Nanobody variants against the LprI N-terminal domain-containing protein of Legionellaceae

The starting design is a 120-residue nanobody (VHH), modelled with all three of its binding loops, the CDRs, against a lysozyme inhibitor LprI N-terminal domain-containing protein from Legionellaceae. All structures and outcomes here are computed predictions, and none has been checked by experiment.

Target sequence, which may be one domain of the protein: MLKKLLISVSLLLCSLSAYSMPEEEKAYLANQCHELSQKIDELSTNQTNSCSSLMQESARLVEHGGQFILKEYWFNARTNLHRSYRLLGDANQMNCKTASAILAARKGIDEILEQLYGLE

Starting nanobody sequence: DVQLVESGGGLVQAGGSLRLSCAASGFTVSSYNMYWGRQAPGKGREWVSFILPRNGYTAYASSVKGRFTISRDNAKNTLYLQMNNLKPEDTALYYCAKVWYSGDKALYSWGQGTQVTVSS

Predicted starting complex, target first:
């Protein structure tokens, strides 16, 4: 009984603490978002209006995700990246050009999410 | 239960080397953004190094770059910090950390740490 109480108190005291992400890490992740946003924006050219609209919004959401990372707005960063991922899924279902480039962009978003939040 | 147990600290002469270990349980080290931090007496906490999941992108605080190396061993679920050319200003309590999120806050789980003392 006493051993369990000591372990519980130790885990509570050591396991929860608010802390700021290193500036170099935020800069790295935000740059990954920016580069990916540029790639998605490039894909949006030479598309139907519907495909272009989805991809332009997806690129905007990834760029905003990076800006939210810099500000440590973690919920907004996750929300924007997840929505961009979904929009690119819609683009793939619509047979927007090209399936391989769209899937590569989705993988890029997923990798940024994993680097922030880990594998679930 | 998430647990992080640091070891490998001790007393070492300036110019010497130490290898710190962080044994993790309750999660997979390679699946998360993992950190080494330190706190010297009378000073605030300082990030030393981090390693991102999957491809293992690493970065270091400027004060340790070129002297310290972060790594992990997936088979042992253990994070390492190789510290070379140690200086008296490296004297600190060293701890490893894992981030998790609650709403818009990033919270870090730390172990109790391992003391490194560098004599001049």
């Amino acid at each position: 009984m006493l051993k369990k109480l000591l372990i519980s108190v130790s885990l509570l005291l050591c396991s929860l603490s608010a802390y700021s992400m290193p500036e170099e890490e935020k800069a790295y992740l935000a740059n990954q978002c920016h580069e990916l946003s540029q790639k998605i924006d490039e894909l949006s050219t030479n598309q139907t209006n519907s495909c272009s609209s989805l991809m332009q919004e997806s690129a905007r959401l990834v760029e905003h995700g990076g800006q939210f990372i810099l500000k440590e707005y973690w919920f907004n960063a996750r929300t924007n990246l997840h929505r961009s991922y979904r929009l690119l899924g819609d683009a793939n279902q619509m047979n927007c050009k090209t399936a391989s480039a769209i899937l590569a962009a989705r993988k890029g978003i997923d990798e940024i999410l994993e680097q922030l939040y880990g594998l679930e | 239960d998430v647990q992080l147990v640091e070891s490998g600290g001790g007393l070492v002469q300036a110019g010497g080397s130490l290898r710190l270990s962080c044994a993790a349980s309750g999660f997979t080290v390679s699946s998360y953004n993992m950190y080494w931090g330190r706190q010297a007496p009378g000073k605030g906490r300082e990030w030393v190094s981090f390693i991102l999941p999957r491809n293992g992108y690493t970065a270091y605080a400027s004060s340790v770059k070129g002297r310290f190396t972060i790594s992990r061993d997936n088979a042992k679920n253990t994070l390492y910090l190789q510290m070379n050319n140690l200086k008296p200003e490296d004297t600190a309590l060293y701890y490893c950390a894992k981030v998790w999120y609650s709403g818009d806050k990033a919270l870090y789980s730390w172990g109790q740490g391992t003391q490194v003392t560098v004599s001049s």

Residues are numbered sequentially along each chain, without an antibody numbering scheme. CDR1 and CDR2 meet the target's helices and the loops beside them. The nanobody's Asn33 and Tyr35 hydrogen bond to target Glu25, while its Tyr35, Trp47 and Phe50 gather around target Pro22. Nanobody Leu52 and Pro53 lie against target Gln115, and Arg54 forms a salt bridge with target Glu114. In CDR3, Tyr101 meets target Trp74, Leu116 and Tyr117, and the backbones of Ala106 and Tyr108 pair with a target strand at Tyr19 and Ser17. Each design adds one mutation to the best design so far and is compared with it.

The first design changes Tyr101 to Leu in CDR3 and is predicted to be neutral. Leucine still touches target Trp74 and Leu116, but gives up the tyrosine's contact with Tyr117 and its hydrogen bond to the Leu116 backbone. Elsewhere, nanobody Trp47 replaces Ala59 against target Glu24, and Ser31 stops resting on target Leu119. A smaller hydrophobic side chain seems adequate for this largely nonpolar patch, but with no gain the starting design stays.

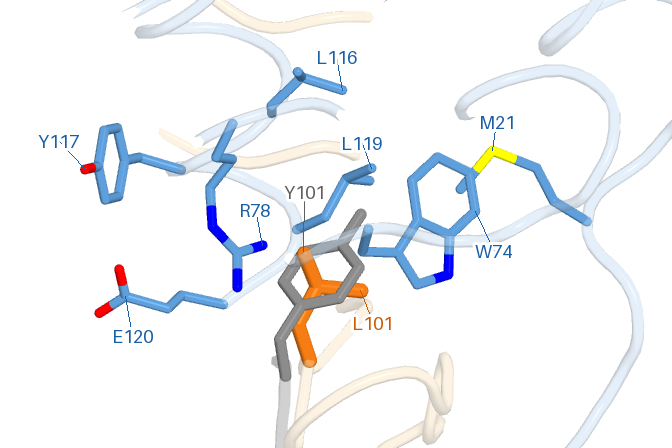
Tyr101 to Leu, with the old side chain in gray, the new one in orange, and target residues including Trp74, Leu116 and Tyr117 in blue. Only one of the repeated predictions is pictured each time, with dashes for its possible hydrogen bonds; the text goes by what most predictions agree on, which may be fewer bonds.

Mutating Tyr35 to Ile in CDR1 is predicted to be very harmful. Tyrosine lies against target Pro22 and Glu25 and hydrogen bonds to the glutamate. Isoleucine is shorter and has neither a ring nor a side-chain donor, so it probably cannot do either job well. The variant cannot be placed reliably on the target, which leaves its contacts unknown.

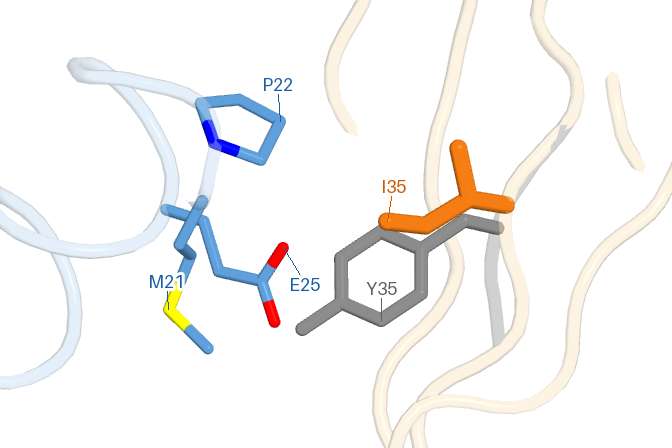
Tyr35 to Ile beside target Met21, Pro22 and Glu25.

With Val99 to Gly, near the start of CDR3, the design ranks higher. Valine only grazes target Leu116, and glycine has no consistent contact of its own. The gains appear elsewhere: nanobody Asn33 hydrogen bonds to the backbone of target Gln115, the Pro53 backbone bonds to the same glutamine, and framework Trp110 pairs its backbone with that of target Ser15. Removing a branched side chain may give the surrounding loops room to settle. Gly99 is carried forward.

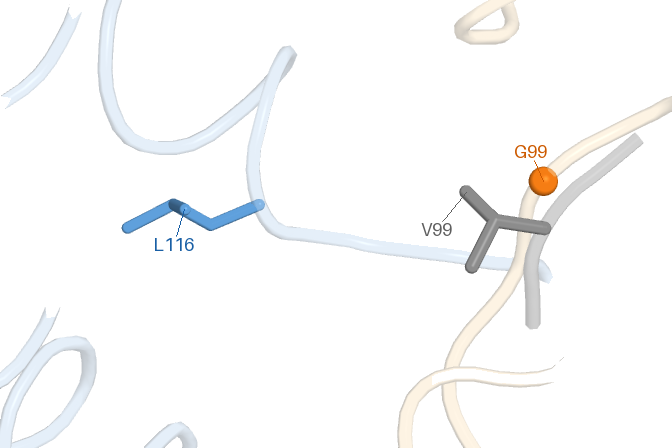
Val99 to Gly, shown with target Leu116.

The next design, Tyr35 to Asn, is computed to be highly unfavorable. No dependable binding arrangement emerges once the tyrosine is taken away from target Pro22 and Glu25. Asparagine can donate a hydrogen bond, yet it fares badly, as isoleucine does. This suggests that neither polarity nor hydrophobicity alone is enough, and that the reach and flat surface of tyrosine matter.

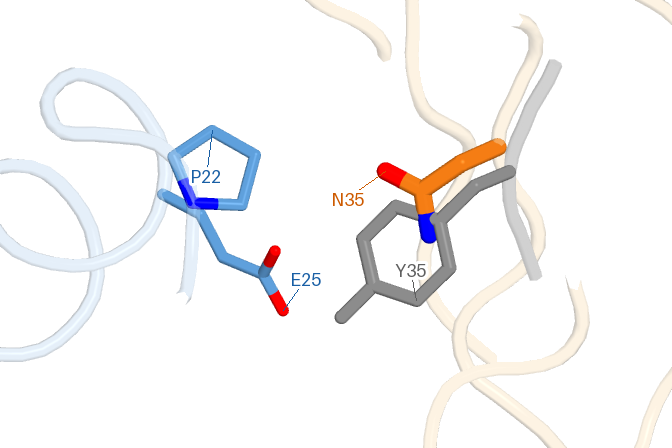
Tyr35 to Asn near target Pro22 and Glu25.

In CDR2, Phe50 to Asn is predicted to be strongly deleterious. In the best design so far, the phenyl ring covers target Pro22, Glu24 and Glu25. Proline and the methylene groups of glutamate offer nonpolar surface even in an acidic patch, and a small amide is probably a poor cover for it. The modelled placement of the variant is too uncertain to show what asparagine does instead.

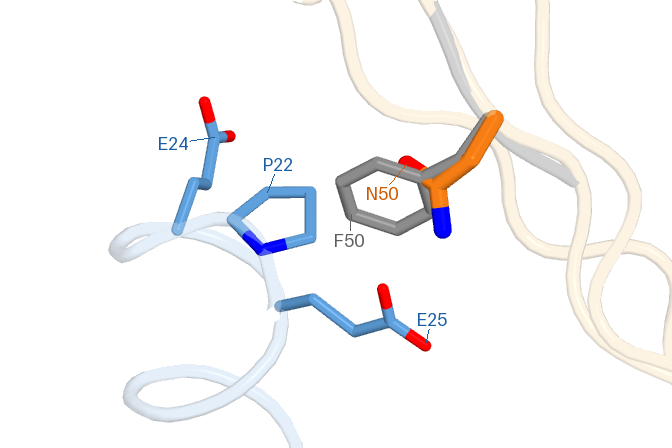
Phe50 to Asn, with the variant laid onto the earlier design's pose beside target Pro22, Glu24 and Glu25.

Phe50 to Ile also ranks far lower. Isoleucine keeps the position hydrophobic, but again the nanobody has no trustworthy placement. Taken together, the two substitutions suggest that the target surface at Pro22, Glu24 and Glu25 calls for the size and flat face of an aromatic ring. Phe50 stays.

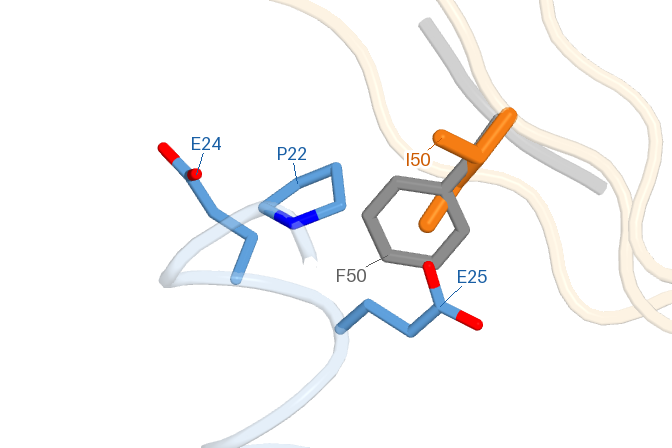
Phe50 to Ile, shown with target Pro22, Glu24 and Glu25.

Tyr101 to Leu, now made alongside Gly99, is predicted to be beneficial. Leucine contacts target Trp74 and Leu116 and lets go of Tyr117, as before, so no new contact explains the gain. One difference is that tyrosine in this background already lacks its hydrogen bond to the target Leu116 backbone, which may make it cheaper to replace. A mutation's effect can thus depend on a nearby residue. The best design so far now holds Gly99 and Leu101.

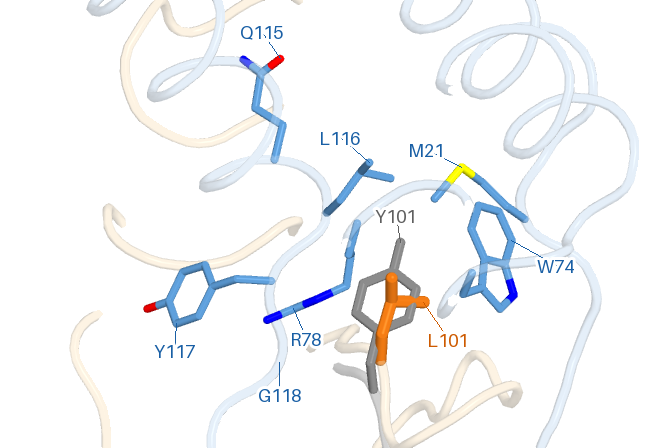
Tyr101 to Leu among target residues including Trp74, Gln115, Leu116 and Tyr117.

Changing Leu52 to Asn in CDR2 is computed to be unfavorable. Leucine spans target Glu25, Tyr28 and Gln115, linking two helices, whereas asparagine reaches only Gln115. It adds a hydrogen bond there, but nanobody Pro53 and Asn55 lose theirs to the same residue, and Phe50 comes away from target Pro22. New CDR1 contacts with target Gly118 and Leu119 apparently do not make up for this. The broader nonpolar fit seems worth more than the added polar bond, and Leu52 is retained.

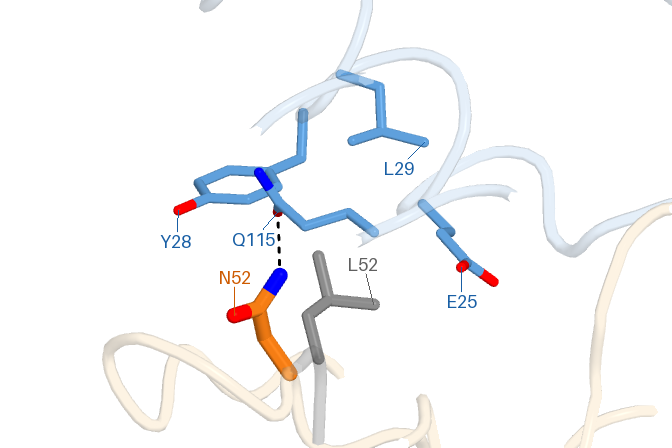
Leu52 to Asn with target Glu25, Tyr28, Leu29 and Gln115.

At the adjacent position, Pro53 to Thr is predicted to be helpful. Threonine preserves the contact and backbone hydrogen bond with target Gln115, though not proline's contact with Glu114. In CDR1, Ser31 regains its backbone bond and packing with target Leu119, and Tyr32 returns to target Gly118. In CDR3, Asp104 loses its bonds to the backbone of target Trp74 and Phe75. Releasing proline's constraint on the backbone may let the neighboring loop sit better, although these mixed changes do not establish a cause. Thr53 joins Gly99 and Leu101.

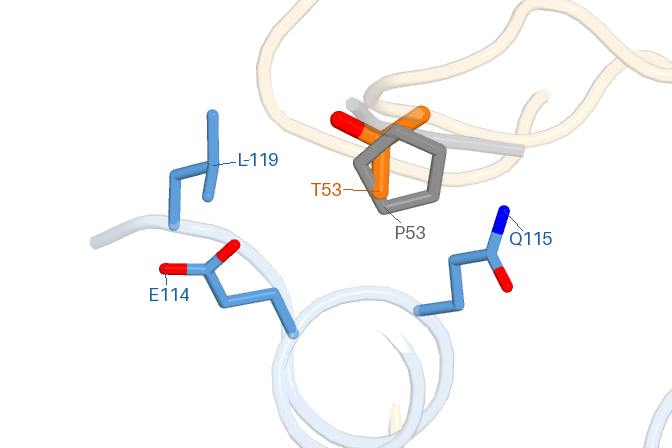
Pro53 to Thr beside target Glu114, Gln115 and Leu119.

The design carrying Tyr35 to Arg ranks far lower. Arginine still touches target Pro22 and forms a salt bridge with Glu25, and the nanobody picks up contacts from Arg45 to target Tyr19 and from Asp104 to the target Phe75 backbone. However, the tyrosine's packing against Glu25 is gone, and nanobody Thr53 and Asn55 both lose their hold on target Gln115. A complementary charge seems unable to replace the ring's fit, and accommodating it may displace CDR2.

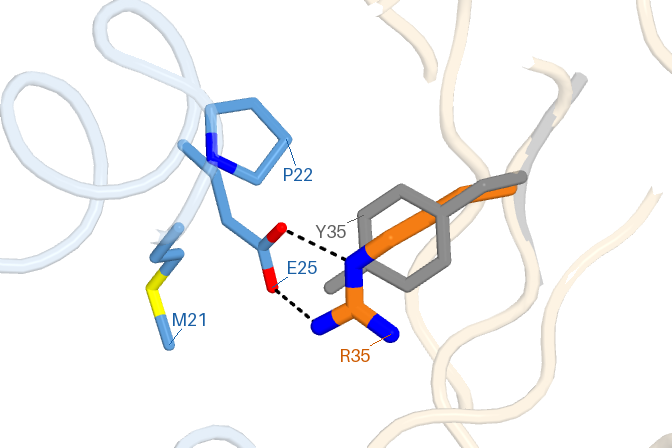
Tyr35 to Arg near target Met21, Pro22 and Glu25.

Toward the end of CDR3, Tyr108 to Ser is predicted to be severely harmful. The tyrosine pairs its backbone with target Ser17 and rests against target Tyr19. Serine could in principle make the same backbone bond, but the variant yields no reliable complex. The large side chain may be what steadies this part of the loop along the target strand.

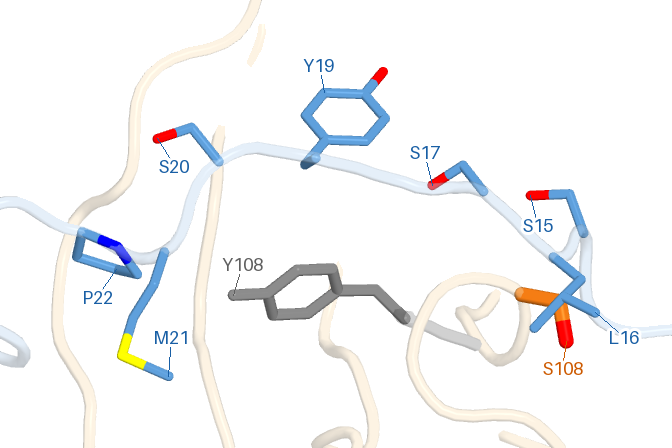
Tyr108 to Ser, with the variant laid onto the earlier design's pose near target residues including Ser17 and Tyr19.

Tyr108 to Asp is likewise computed to be very unfavorable. Its position on the target is too doubtful for contacts to be read. Aspartate removes the ring that meets target Tyr19 and adds a charge that would be costly to bury. Since uncharged serine also does badly, the missing ring is the simpler explanation.

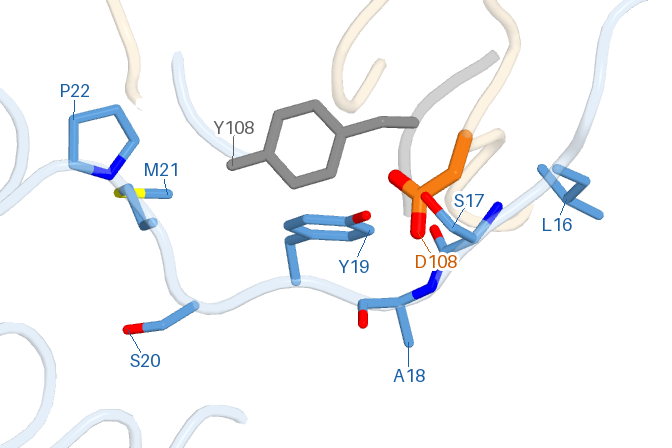
Tyr108 to Asp, overlaid on the earlier design's pose, with target residues Leu16 through Pro22.

The more conservative Tyr108 to Phe ranks lower, though less dramatically. Phenylalanine keeps both the backbone bond to target Ser17 and the contact with Tyr19, and nanobody Asp104 gains a bond to the target Phe75 backbone. The series suggests that the ring supplies much of this position's value and that the hydroxyl adds something, but the contacts do not show what. Tyr108 remains.

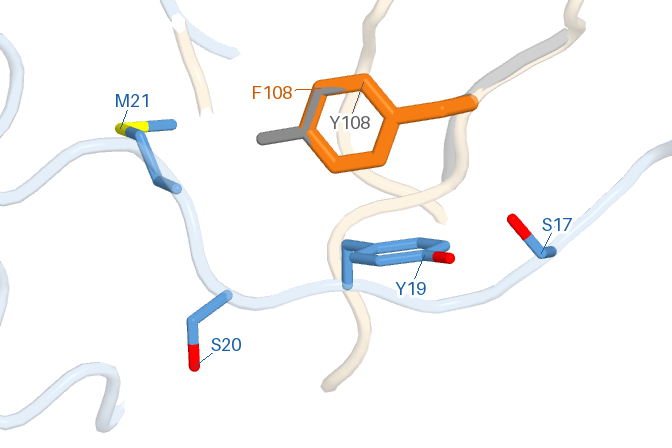
Tyr108 to Phe, with the old binder laid onto the new pose beside target Ser17, Tyr19, Ser20 and Met21.

Also in CDR3, Ala106 to Gly is predicted to be highly deleterious. Alanine makes a backbone-to-backbone hydrogen bond with target Tyr19. Glycine loses it and only brushes target Ser17, Ala18, Tyr19, Gly118 and Leu119, while nanobody Tyr32 parts from target Glu120. Glycine's extra flexibility probably disfavors the extended shape needed for strand pairing, so even a backbone contact can depend on the side chain. Ala106 is kept.

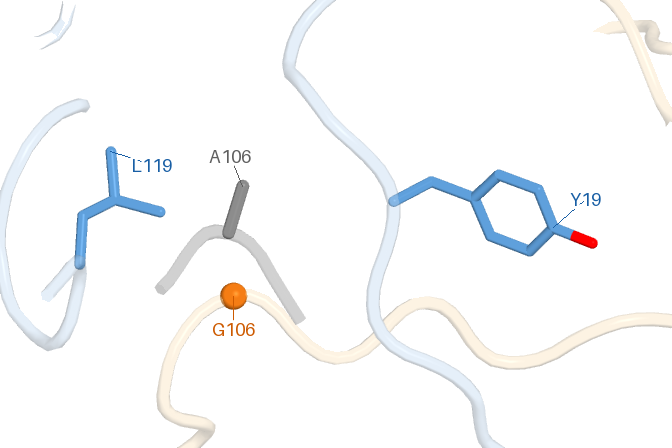
Ala106 to Gly, shown with target Tyr19 and Leu119.

Shortening Leu101 to Val is predicted to be harmless, but brings no gain. In the best design so far, leucine touches target Trp74, Leu116 and Tyr117 and shares a backbone hydrogen bond with Leu116. Valine keeps all of this except Tyr117, which suggests that Trp74 and Leu116 are the important partners. Leu101 stays in place.

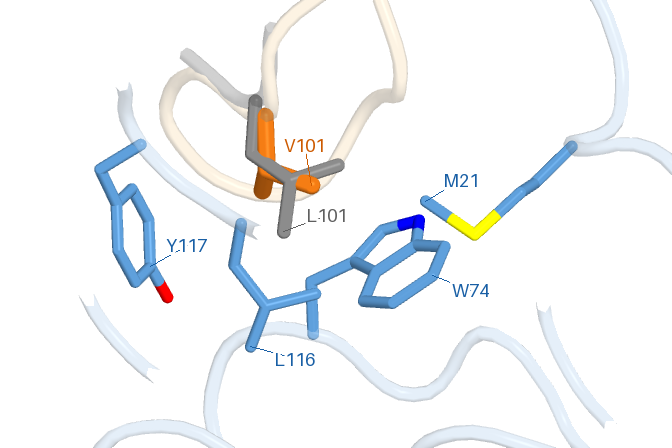
Leu101 to Val beside target Met21, Trp74, Leu116 and Tyr117.

In CDR1, Ser31 to Ile ranks about the same. The position's packing and backbone hydrogen bond move from target Leu119 to Glu120. Its neighbors shift too: Tyr32 leaves target Gly118 and Glu120 for Leu119, and Asn33 pairs with target Gly118, while Leu101 loses its backbone bond to target Leu116. The end of the target chain appears able to lie along CDR1 in either of two similarly good alignments. The mutation is not carried forward.

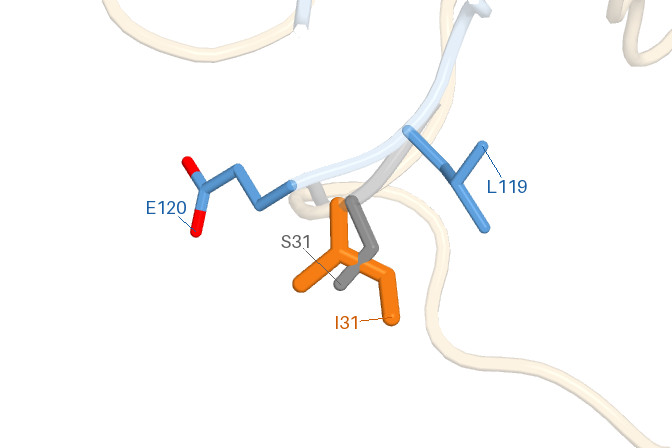
Ser31 to Ile near target Leu119 and Glu120.

Mutating Trp100 to Met in CDR3 is predicted to be harmful. Tryptophan lies against Leu16 in the target strand, whereas methionine meets target Leu119 and Glu120. Nanobody Ser31 and Leu101 lose their backbone bonds to target Leu119 and Leu116, and Tyr32 loses target Glu120, although Arg45 gains a contact with target Tyr19. The flexible methionine may both leave the strand less covered and disturb the target's tail. Trp100 is retained.

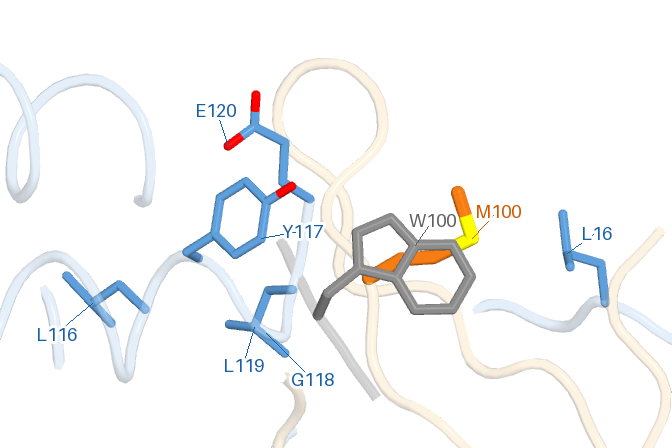
Trp100 to Met with target Leu16 and residues Leu116 through Glu120.

The best design overall combines Val99 to Gly, Tyr101 to Leu and Pro53 to Thr. It ranks far higher than the starting design, and its interface is predicted with confidence.

Final nanobody sequence: DVQLVESGGGLVQAGGSLRLSCAASGFTVSSYNMYWGRQAPGKGREWVSFILTRNGYTAYASSVKGRFTISRDNAKNTLYLQMNNLKPEDTALYYCAKGWLSGDKALYSWGQGTQVTVSS

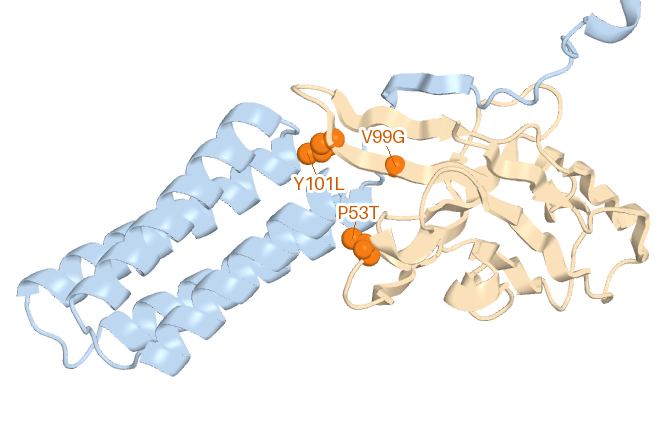
The whole final complex, with the target in pale blue, the nanobody in pale orange, and the side chains that differ from the start as orange spheres.

Against this target, the predictions favor a binder that covers Pro22 and Glu25 with aromatic side chains. Nanobody Tyr35 supplies a ring and a hydrogen bond there, and Phe50 a second ring that also reaches target Glu24. Beside them, they favor nonpolar Leu52 spanning the two helices, and threonine over proline at position 53, with the CDR2 hydrogen bonds to target Gln115 intact. Along the target strand from Ser15 to Tyr19, they favor backbone pairing through nanobody Ala106, Tyr108 and Trp110, with the full tyrosine side chain at 108 and Trp100 against target Leu16.

There is more latitude at nanobody position 31, where serine and isoleucine rank alike. Glycine is preferred to valine at 99, and with it a compact hydrophobic residue at 101, leucine or valine, suits target Trp74 and Leu116. The predictions argue against giving up the rings at 35, 50, 100 or 108, even for a salt bridge at 35, against trading Leu52 for a small polar residue, and against glycine at 106, where the backbone pairs with the target.